The target in this work was a nucleoplasmin-like domain-containing protein from Trichomonas vaginalis, and the sequence used may represent just one domain of it.

Target sequence: MESFVAEKFWTMTIHSGKPERPPVPKGSRFMLSQIQAVDEKADKILVEMLTEVIRMDKIDDETDTTVTDVAETNIAVIYPKKKSTYATSLVFSEVNDVLFGCDGGDVILSGVYDDTALNEEMAQMEEEEAHEK

The site lay along a set of strands and the short helices and loops beside them, where hydrophobic side chains sat among acidic ones and exposed backbone groups. The binder was an 83-residue minibinder.

Starting binder sequence: SEESILRIMEFLDELGYEYGVAPSVISKKQERRIVRKFRKFVSKYGSRRLRKYVKNMSDSQMVKFIFKLYLQYQLFIFIKQNQ

The two are predicted to dock like this:
Amino acid sequence: MESFVAEKFWTMTIHSGKPERPPVPKGSRFMLSQIQAVDEKADKILVEMLTEVIRMDKIDDETDTTVTDVAETNIAVIYPKKKSTYATSLVFSEVNDVLFGCDGGDVILSGVYDDTALNEEMAQMEEEEAHEK
Amino acid sequence: SEESILRIMEFLDELGYEYGVAPSVISKKQERRIVRKFRKFVSKYGSRRLRKYVKNMSDSQMVKFIFKLYLQYQLFIFIKQNQ
Repeated sequence: MESFVAEKFWTMTIHSGKPERPPVPKGSRFMLSQIQAVDEKADKILVEMLTEVIRMDKIDDETDTTVTDVAETNIAVIYPKKKSTYATSLVFSEVNDVLFGCDGGDVILSGVYDDTALNEEMAQMEEEEAHEK
Repeated sequence: SEESILRIMEFLDELGYEYGVAPSVISKKQERRIVRKFRKFVSKYGSRRLRKYVKNMSDSQMVKFIFKLYLQYQLFIFIKQNQ
């Protein structure tokens, strides 16, 4: 996967048991690039993500009324005594509202983000407002 | 249902190859193209329930639906490749 190009850096520390949103402007596209264990003496760290998922099986179910759900997904398992870092290339859009969490130890998440589309949308809205009567 | 899911994964794989991205870098022209491709795909390969479910979606709702599915696809592929 080589198509994501961005110049702005983000980082956050997640404390075990305290899920948080990445520190990027709402409306930005971002990539999670690396997860690093803080404590090399931790045995096993689970890194999780909470996000809205579409239940395709429920779409096909005649009795289903709701096809979206909030799911907790394990995106990494880190064994810091063996290797304290975990490389990723997960890309998220502005429609993906996500929380990152961890259990078993604290981690540092890092990546890049791109707010070019947000800035272009804001400029377009300003132009439309200026022409409105 | 299982065949329908496999076809959706093929569509999402092609989308990832073609655009490589989330929607925040995709122009309005590209959004309309993606929506048109997905509507055609659903008409041809989608289950009756899927066709009914998406029938009344606006283009904006459709883009959101498609890109939520795309994240789920990325997670599936990423986790399988890194376990």

All the structures and binding outcomes here came from a model, and none was measured.

At the start, the binder's fourth helix made most of the contacts, running from the target's Ile54 and Val95 across to Leu90 and Ile75. Its third helix lay against the target's Ile59 and the acidic stretch from Asp60 to Glu62. A script chose the substitutions, which were always in the binder, and each step was built on and compared with the best design so far.

The first step was Gln74Trp, in the fourth helix, where the glutamine hydrogen-bonded to the backbone of the target's Val91. Predicted binding was much weaker, and the starting design was kept. The model could not place the variant reliably, but a rigid indole probably could not reproduce the bond made by a slim, flexible amide.

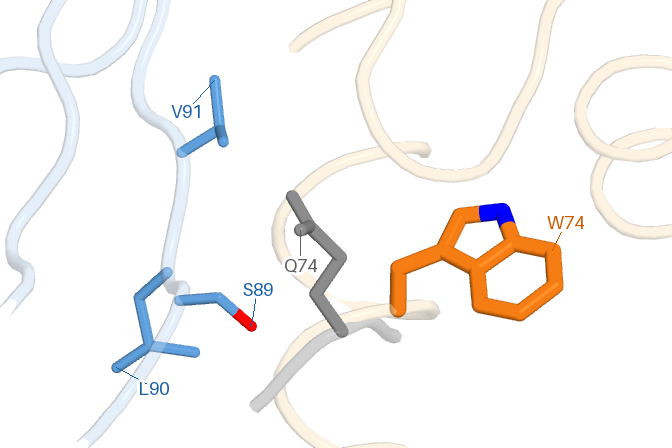
Gln74Trp beside the target's Ser89, Leu90 and Val91, with the old side chain in gray, the new one in orange and target residues in blue. Dashes in these pictures mark polar contacts in a single prediction; a bond that most other predictions lack is treated as absent in the text.

Next came Arg49His, Phe65Pro, Lys68Met and Leu69Gly together. Arg49, in the third helix, lay along the target's Asp60 to Glu62. In the fourth, Phe65 touched the target's Ile54 and Ile59, Lys68 formed a salt bridge with Glu52, and Leu69 touched Ile54 and Met56. Predicted affinity decreased sharply, and the set was dropped. No dependable binding arrangement emerged. Proline and glycine tend to destabilize helices, and methionine cannot form a salt bridge, so there were several plausible causes.

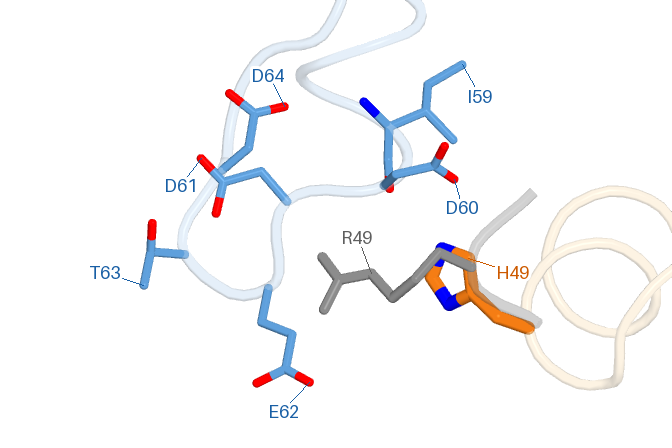
Arg49His, overlaid on the earlier design's pose, near the target's Ile59 through Asp64.

Step three was Phe67Thr, at a fourth-helix position that only grazed the target's Ser93, Val95 and Asn96. It came out ahead in the prediction and became the best design so far. Thr67 rested against Val95, and its backbone hydrogen-bonded to Asn96. The binder's Leu71 now reached the target's Met49 and Thr51, and its Ile79 reached Thr73, although its Ser1 lost a bond to Asp60. Removing a bulky, little-used ring may have let the helix settle closer.

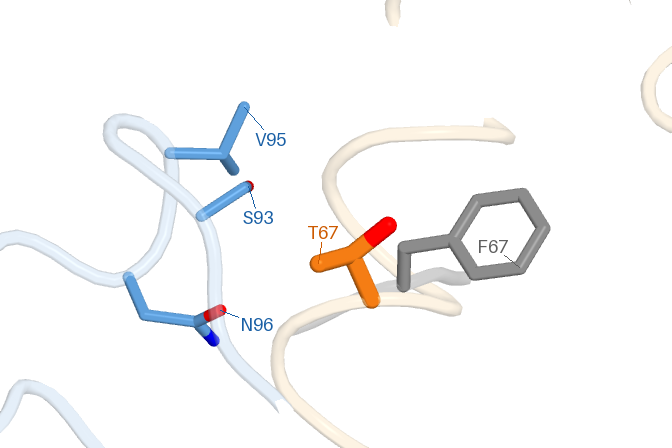
Phe67Thr with the target's Ser93, Val95 and Asn96.

Further along that helix, Phe78Tyr added a hydroxyl to a ring lying against the target's Ile75 and Tyr86. Predicted affinity was essentially unchanged, so phenylalanine stayed. Tyrosine kept those contacts and hydrogen-bonded to the backbone of Ile75, a gain perhaps offset by the cost of taking the hydroxyl out of water.

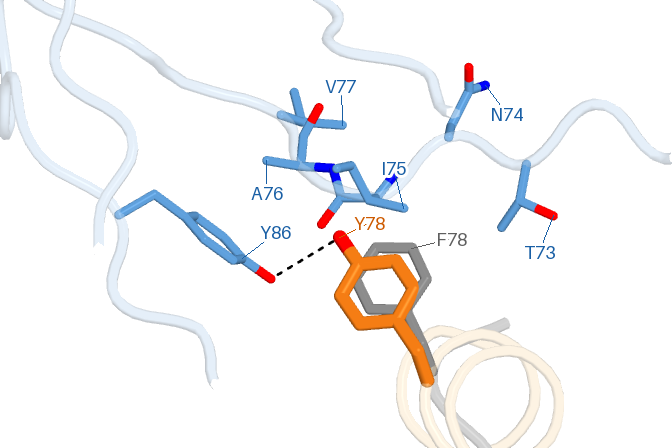
Phe78Tyr with the target's Thr73 through Val77 and Tyr86.

Phe78Leu then replaced the same ring, against the target's Ile75 and Tyr86, with a smaller branched side chain. Predicted binding was stronger, and leucine was carried forward. It sat against Ile75 and Leu90. Elsewhere, the backbone of the binder's Ser24 bonded to the target's Asp114, and its Lys68 gained contact with Val95. A more compact residue seemed to fit this hydrophobic patch better.

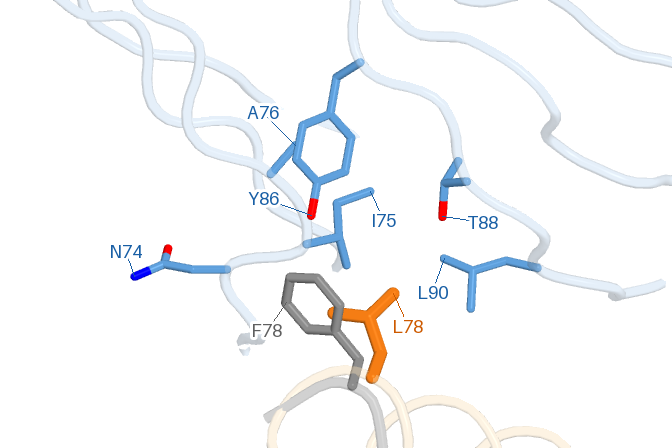
Phe78Leu among the target's Ile75, Tyr86, Thr88 and Leu90.

Step six, Leu78Ile, moved the branch point of the side chain touching the target's Ile75 and Leu90. The prediction came out about level, and leucine remained. Isoleucine met the same partners, though the binder's Ser24 lost its bond to Asp114. Size apparently mattered more here than branching.

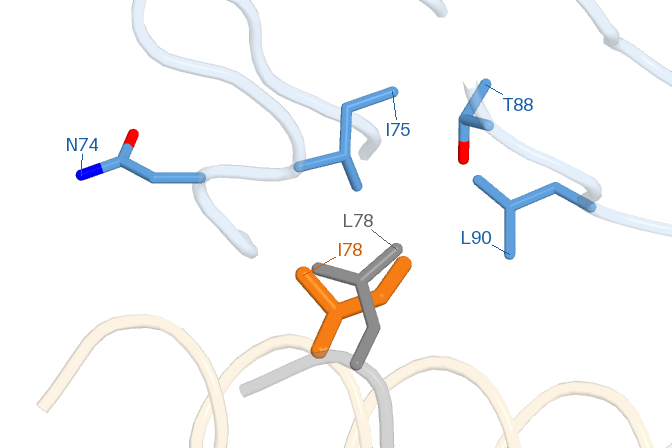
Leu78Ile with the target's Asn74, Ile75, Thr88 and Leu90.

Ser24Ala changed a binder loop residue that touched the target's Val5 and Glu7 and bonded through its backbone to Asp114. By the model, the variant was about as likely to bind, and it was not adopted. Alanine only brushed Asp114, while the binder's Phe65 regained contact with the target's Ile59. The serine's contacts probably contributed little in this pose.

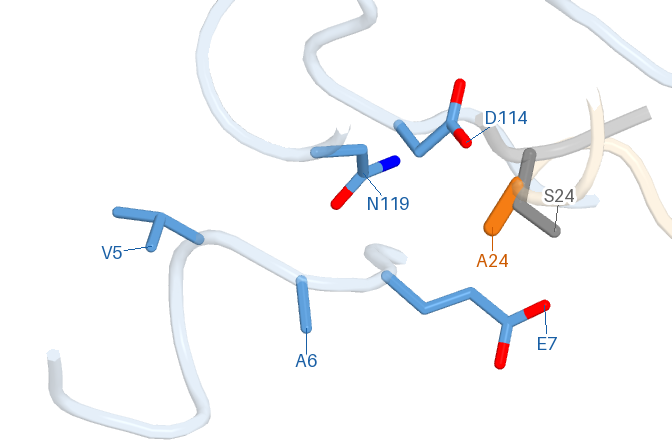
Ser24Ala near the target's Val5, Glu7 and Asp114.

Step eight was Leu71Thr, in the middle of the fourth helix, where leucine nestled against the target's Met49, Thr51 and Asn96. This was computed to be strongly unfavorable and was discarded. The model found no convincing placement for the binder. Threonine, shorter and partly polar, presumably could not fill the space leucine had occupied.

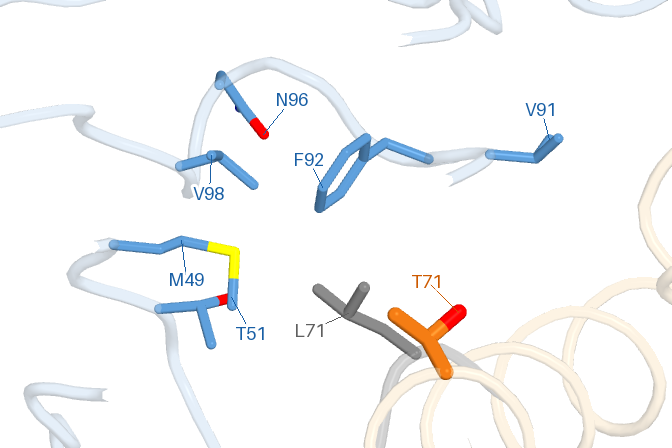
Leu71Thr among the target's Met49, Thr51, Phe92 and Asn96.

Ser47Asp put a negative charge in the loop before the binder's third helix, at a residue that by then had no consistent contact with the target. Predicted binding hardly moved, and serine was retained. Aspartate made no lasting contact either, so it may have stayed in solvent, clear of the target's like-charged Asp60.

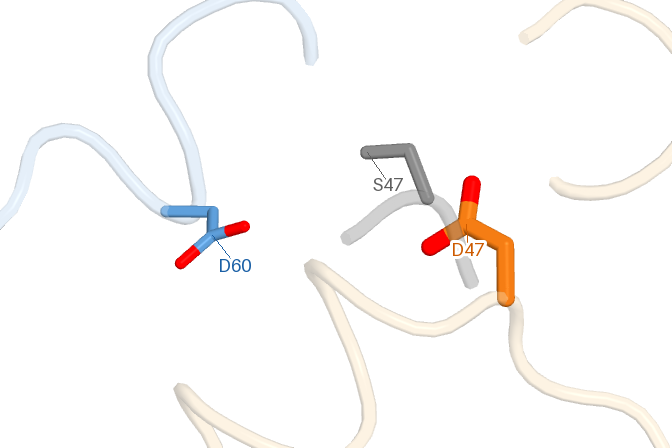
Ser47Asp and the target's Asp60.

Lys68Ala cut back a fourth-helix side chain that paired with the target's Glu52 and lay against Ile54 and Val95. The variant fell far behind in the prediction, so lysine stayed. No trustworthy complex was obtained. Lysine offers both a charged tip and a hydrocarbon stem, and losing either or both could explain the result.

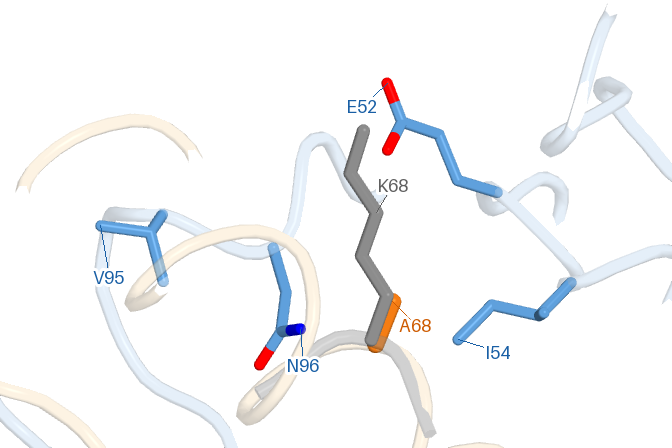
Lys68Ala with the target's Glu52, Ile54, Val95 and Asn96.

Step eleven combined Arg49His, Leu69Met, Leu71Phe and Ile79Val. On the target, Arg49 touched Asp60, Leu69 touched Ile54, Leu71 met Met49, Thr51 and Asn96, and Ile79 touched Thr73. Predicted affinity decreased greatly, and none was kept. His49 lay against Ile59 and Asp60, Met69 still met Ile54, and Val79 nearly lost Thr73. Phe71 spread onto Leu90, Val91, Phe92 and Val98 as well, while the binder's Thr67 lost its bond to Asn96. The ring may have crowded the site, but its effect could not be separated from the rest.

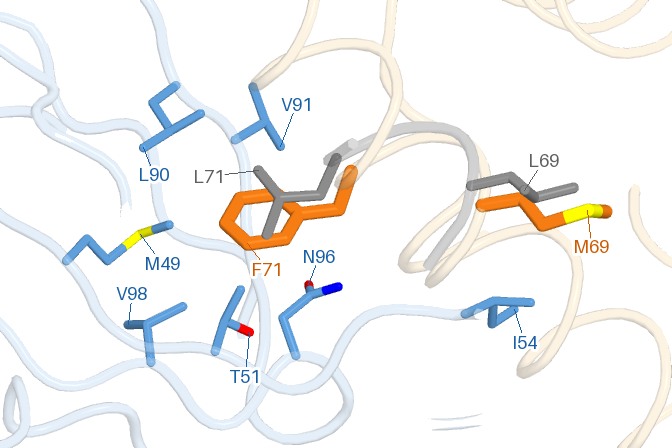
Leu71Phe and Leu69Met with the target's Met49, Thr51, Ile54, Leu90 and Asn96.

Leu71Asn placed a polar residue of similar size where leucine met the target's Met49, Thr51 and Asn96. The model rated it far less likely to bind, and it was set aside. Asparagine hydrogen-bonded to the backbone of Val91 and touched Asn96, but left Met49 and Thr51. The new bond apparently did not repay the lost hydrophobic packing.

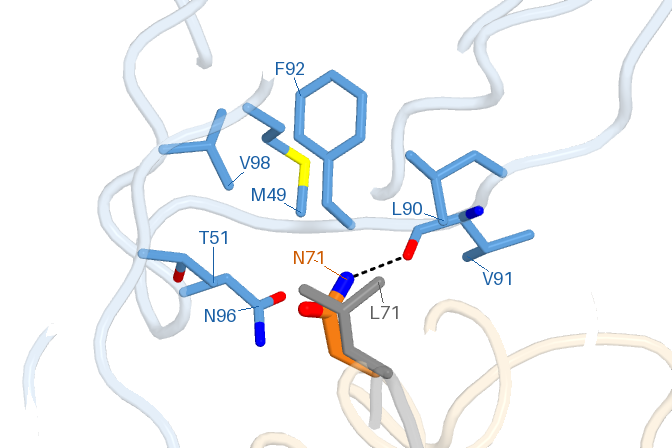
Leu71Asn among the target's Met49, Thr51, Val91 and Asn96.

Step thirteen brought Pro23Leu, Arg32Pro, Arg49Lys and Leu78His. Pro23, in a loop, touched the target's Met31 and Val91 and bonded through its backbone to Arg29. Arg32, in the second helix, had no regular partner, while Arg49 touched the target's Asp60 and Leu78 its Ile75 and Leu90. Predicted affinity increased, making this the best design so far.

The binder shifted on the target. Lys49 lay against Ile59 and Asp60 and bonded to the backbone of Asp61. His78 touched Ile75, Thr88 and Leu90 and bonded to the backbone of Ile75. Leu23 and Pro32 made no persistent contacts, but the binder's Ser24 moved from the target's Asp114 to Phe92 and Ser93. Pairing packing with backbone bonds may have helped, though no one substitution could be credited.

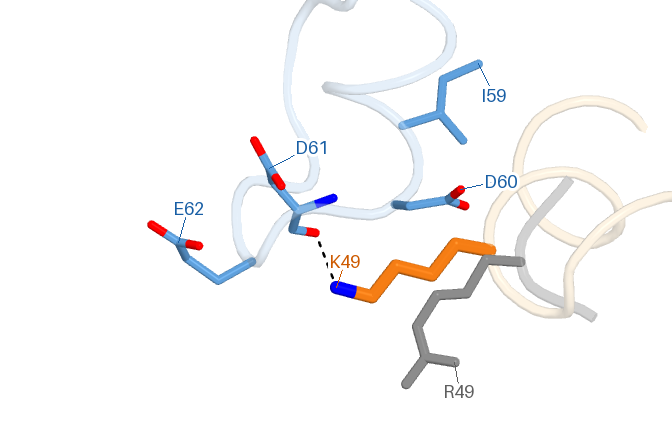
Arg49Lys beside the target's Ile59, Asp60, Asp61 and Glu62.

Leu71Thr was then tried on this new background, where leucine still touched the target's Met49, Thr51 and Asn96. Predicted binding was again far weaker, and leucine stayed. Threonine touched Phe92 and hydrogen-bonded to Asn96 but missed Met49 and Thr51, and the binder's Ser24, Val25 and Ser47 also lost contacts. As with asparagine, a polar bond seemed a poor replacement for leucine's packing.

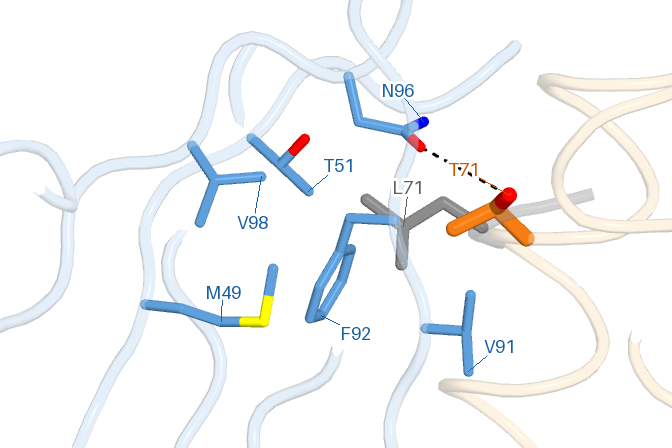
Leu71Thr with the target's Met49, Thr51, Phe92 and Asn96.

Step fifteen joined Ser24Asp, Ser47Pro, Lys68Arg and Leu71Thr. On the target, Ser24 engaged Phe92 and Ser93, Ser47 now bonded to Asp60, Lys68 met Glu52 and Ile54, and Leu71 held its place at Met49, Thr51 and Asn96. The combination was computed to be highly unfavorable and was not kept. In a shifted pose, Asp24 touched Arg29, Pro47 touched Ile59, Arg68 preserved the Glu52 salt bridge, and Thr71 retained only Asn96. Leu71Thr alone had caused a large predicted loss, so this said little about its companions.

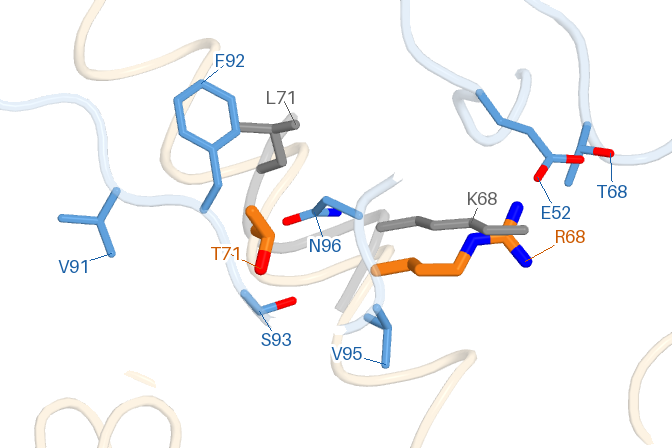
Lys68Arg and Leu71Thr near the target's Glu52, Phe92, Val95 and Asn96.

Another step made Tyr19Ala, Val21Ile, Leu50Gln and Leu75Met. Tyr19, in the first helix, skimmed the target's Met1 and Glu2, and the loop residue Val21 sat against Ser3, Phe4, Arg29 and Val91. Leu50, in the third helix, covered the target's Met56 and Ile59, and Leu75, in the fourth, met Met49, Thr73 and Leu90. The variant came out well behind in the prediction and was dropped. The pose moved, leaving Ala19 without a partner, Ile21 touching only Met1 and Gln50 only Met56, while Met75 added Ile75 to its contacts. Poorer packing in the loop and third helix was a possible cause, though nothing isolated it.

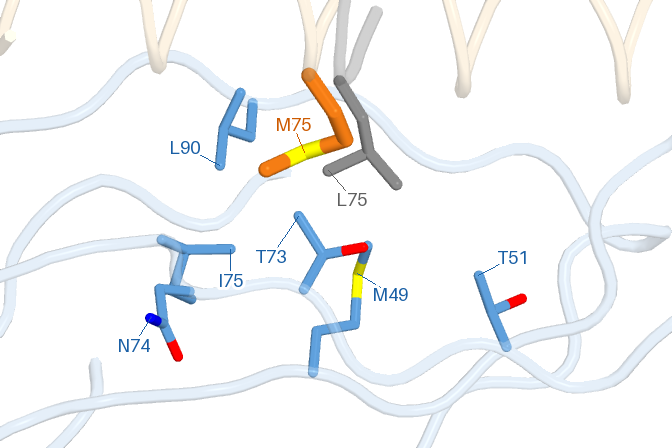
Leu75Met among the target's Met49, Thr73, Ile75 and Leu90.

Gln74Phe replaced the glutamine that rested on the target's Val91 and bonded to its backbone. Predicted affinity decreased steeply, and glutamine was retained. Phenylalanine found no stable contact, and the binder moved, with new contacts from its Val25, Lys52 and Tyr53 and losses in the loop around Ser24. Together with the tryptophan result, this suggested that the target's backbone here needed a slender polar partner.

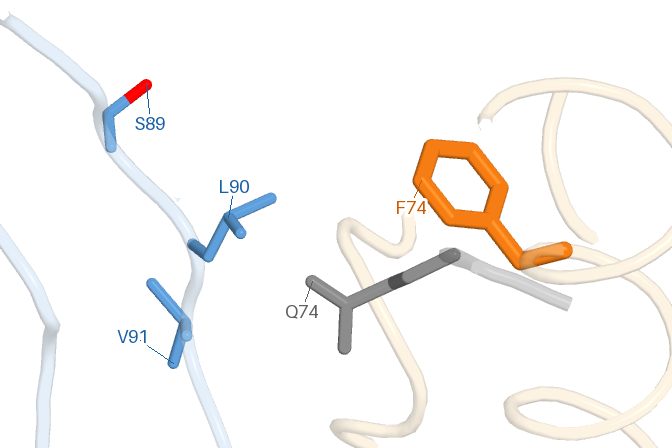
Gln74Phe beside the target's Ser89, Leu90 and Val91.

The best design overall was the one from step thirteen, differing from the start by Pro23Leu, Arg32Pro, Arg49Lys, Phe67Thr and Leu78His. Its predicted binding was far stronger than the starting design's, and its interface was modelled with confidence.

Final binder sequence: SEESILRIMEFLDELGYEYGVALSVISKKQEPRIVRKFRKFVSKYGSRKLRKYVKNMSDSQMVKFITKLYLQYQLFIHIKQNQ

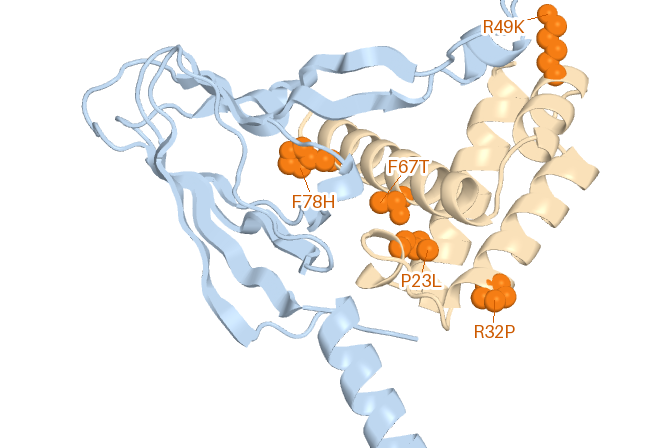
The whole final complex, with the target in pale blue, the binder in pale orange and side chains that differ from the start as orange spheres.

For this target, the predictions favored an interface carried by the binder's fourth helix. They called for leucine at position 71 against the target's Met49 and Thr51, glutamine at 74 bonding to the Val91 backbone, and a long, positively charged side chain at 68 beside Glu52. They preferred threonine to phenylalanine at 67, and a compact residue at 78 against Ile75 and Leu90, with leucine and isoleucine comparable and histidine part of the best combination. Hydrophobic residues at 21, 50, 65, 69, 75 and 79 and lysine at 49 supported the modelled interface, though none was tested alone, while the single substitutions at 24 and 47 made little difference. The predictions argued against polar residues at 71, aromatic rings at 74 and trimming 68 to alanine, and against assuming that an extra hydrogen bond would make up for lost packing.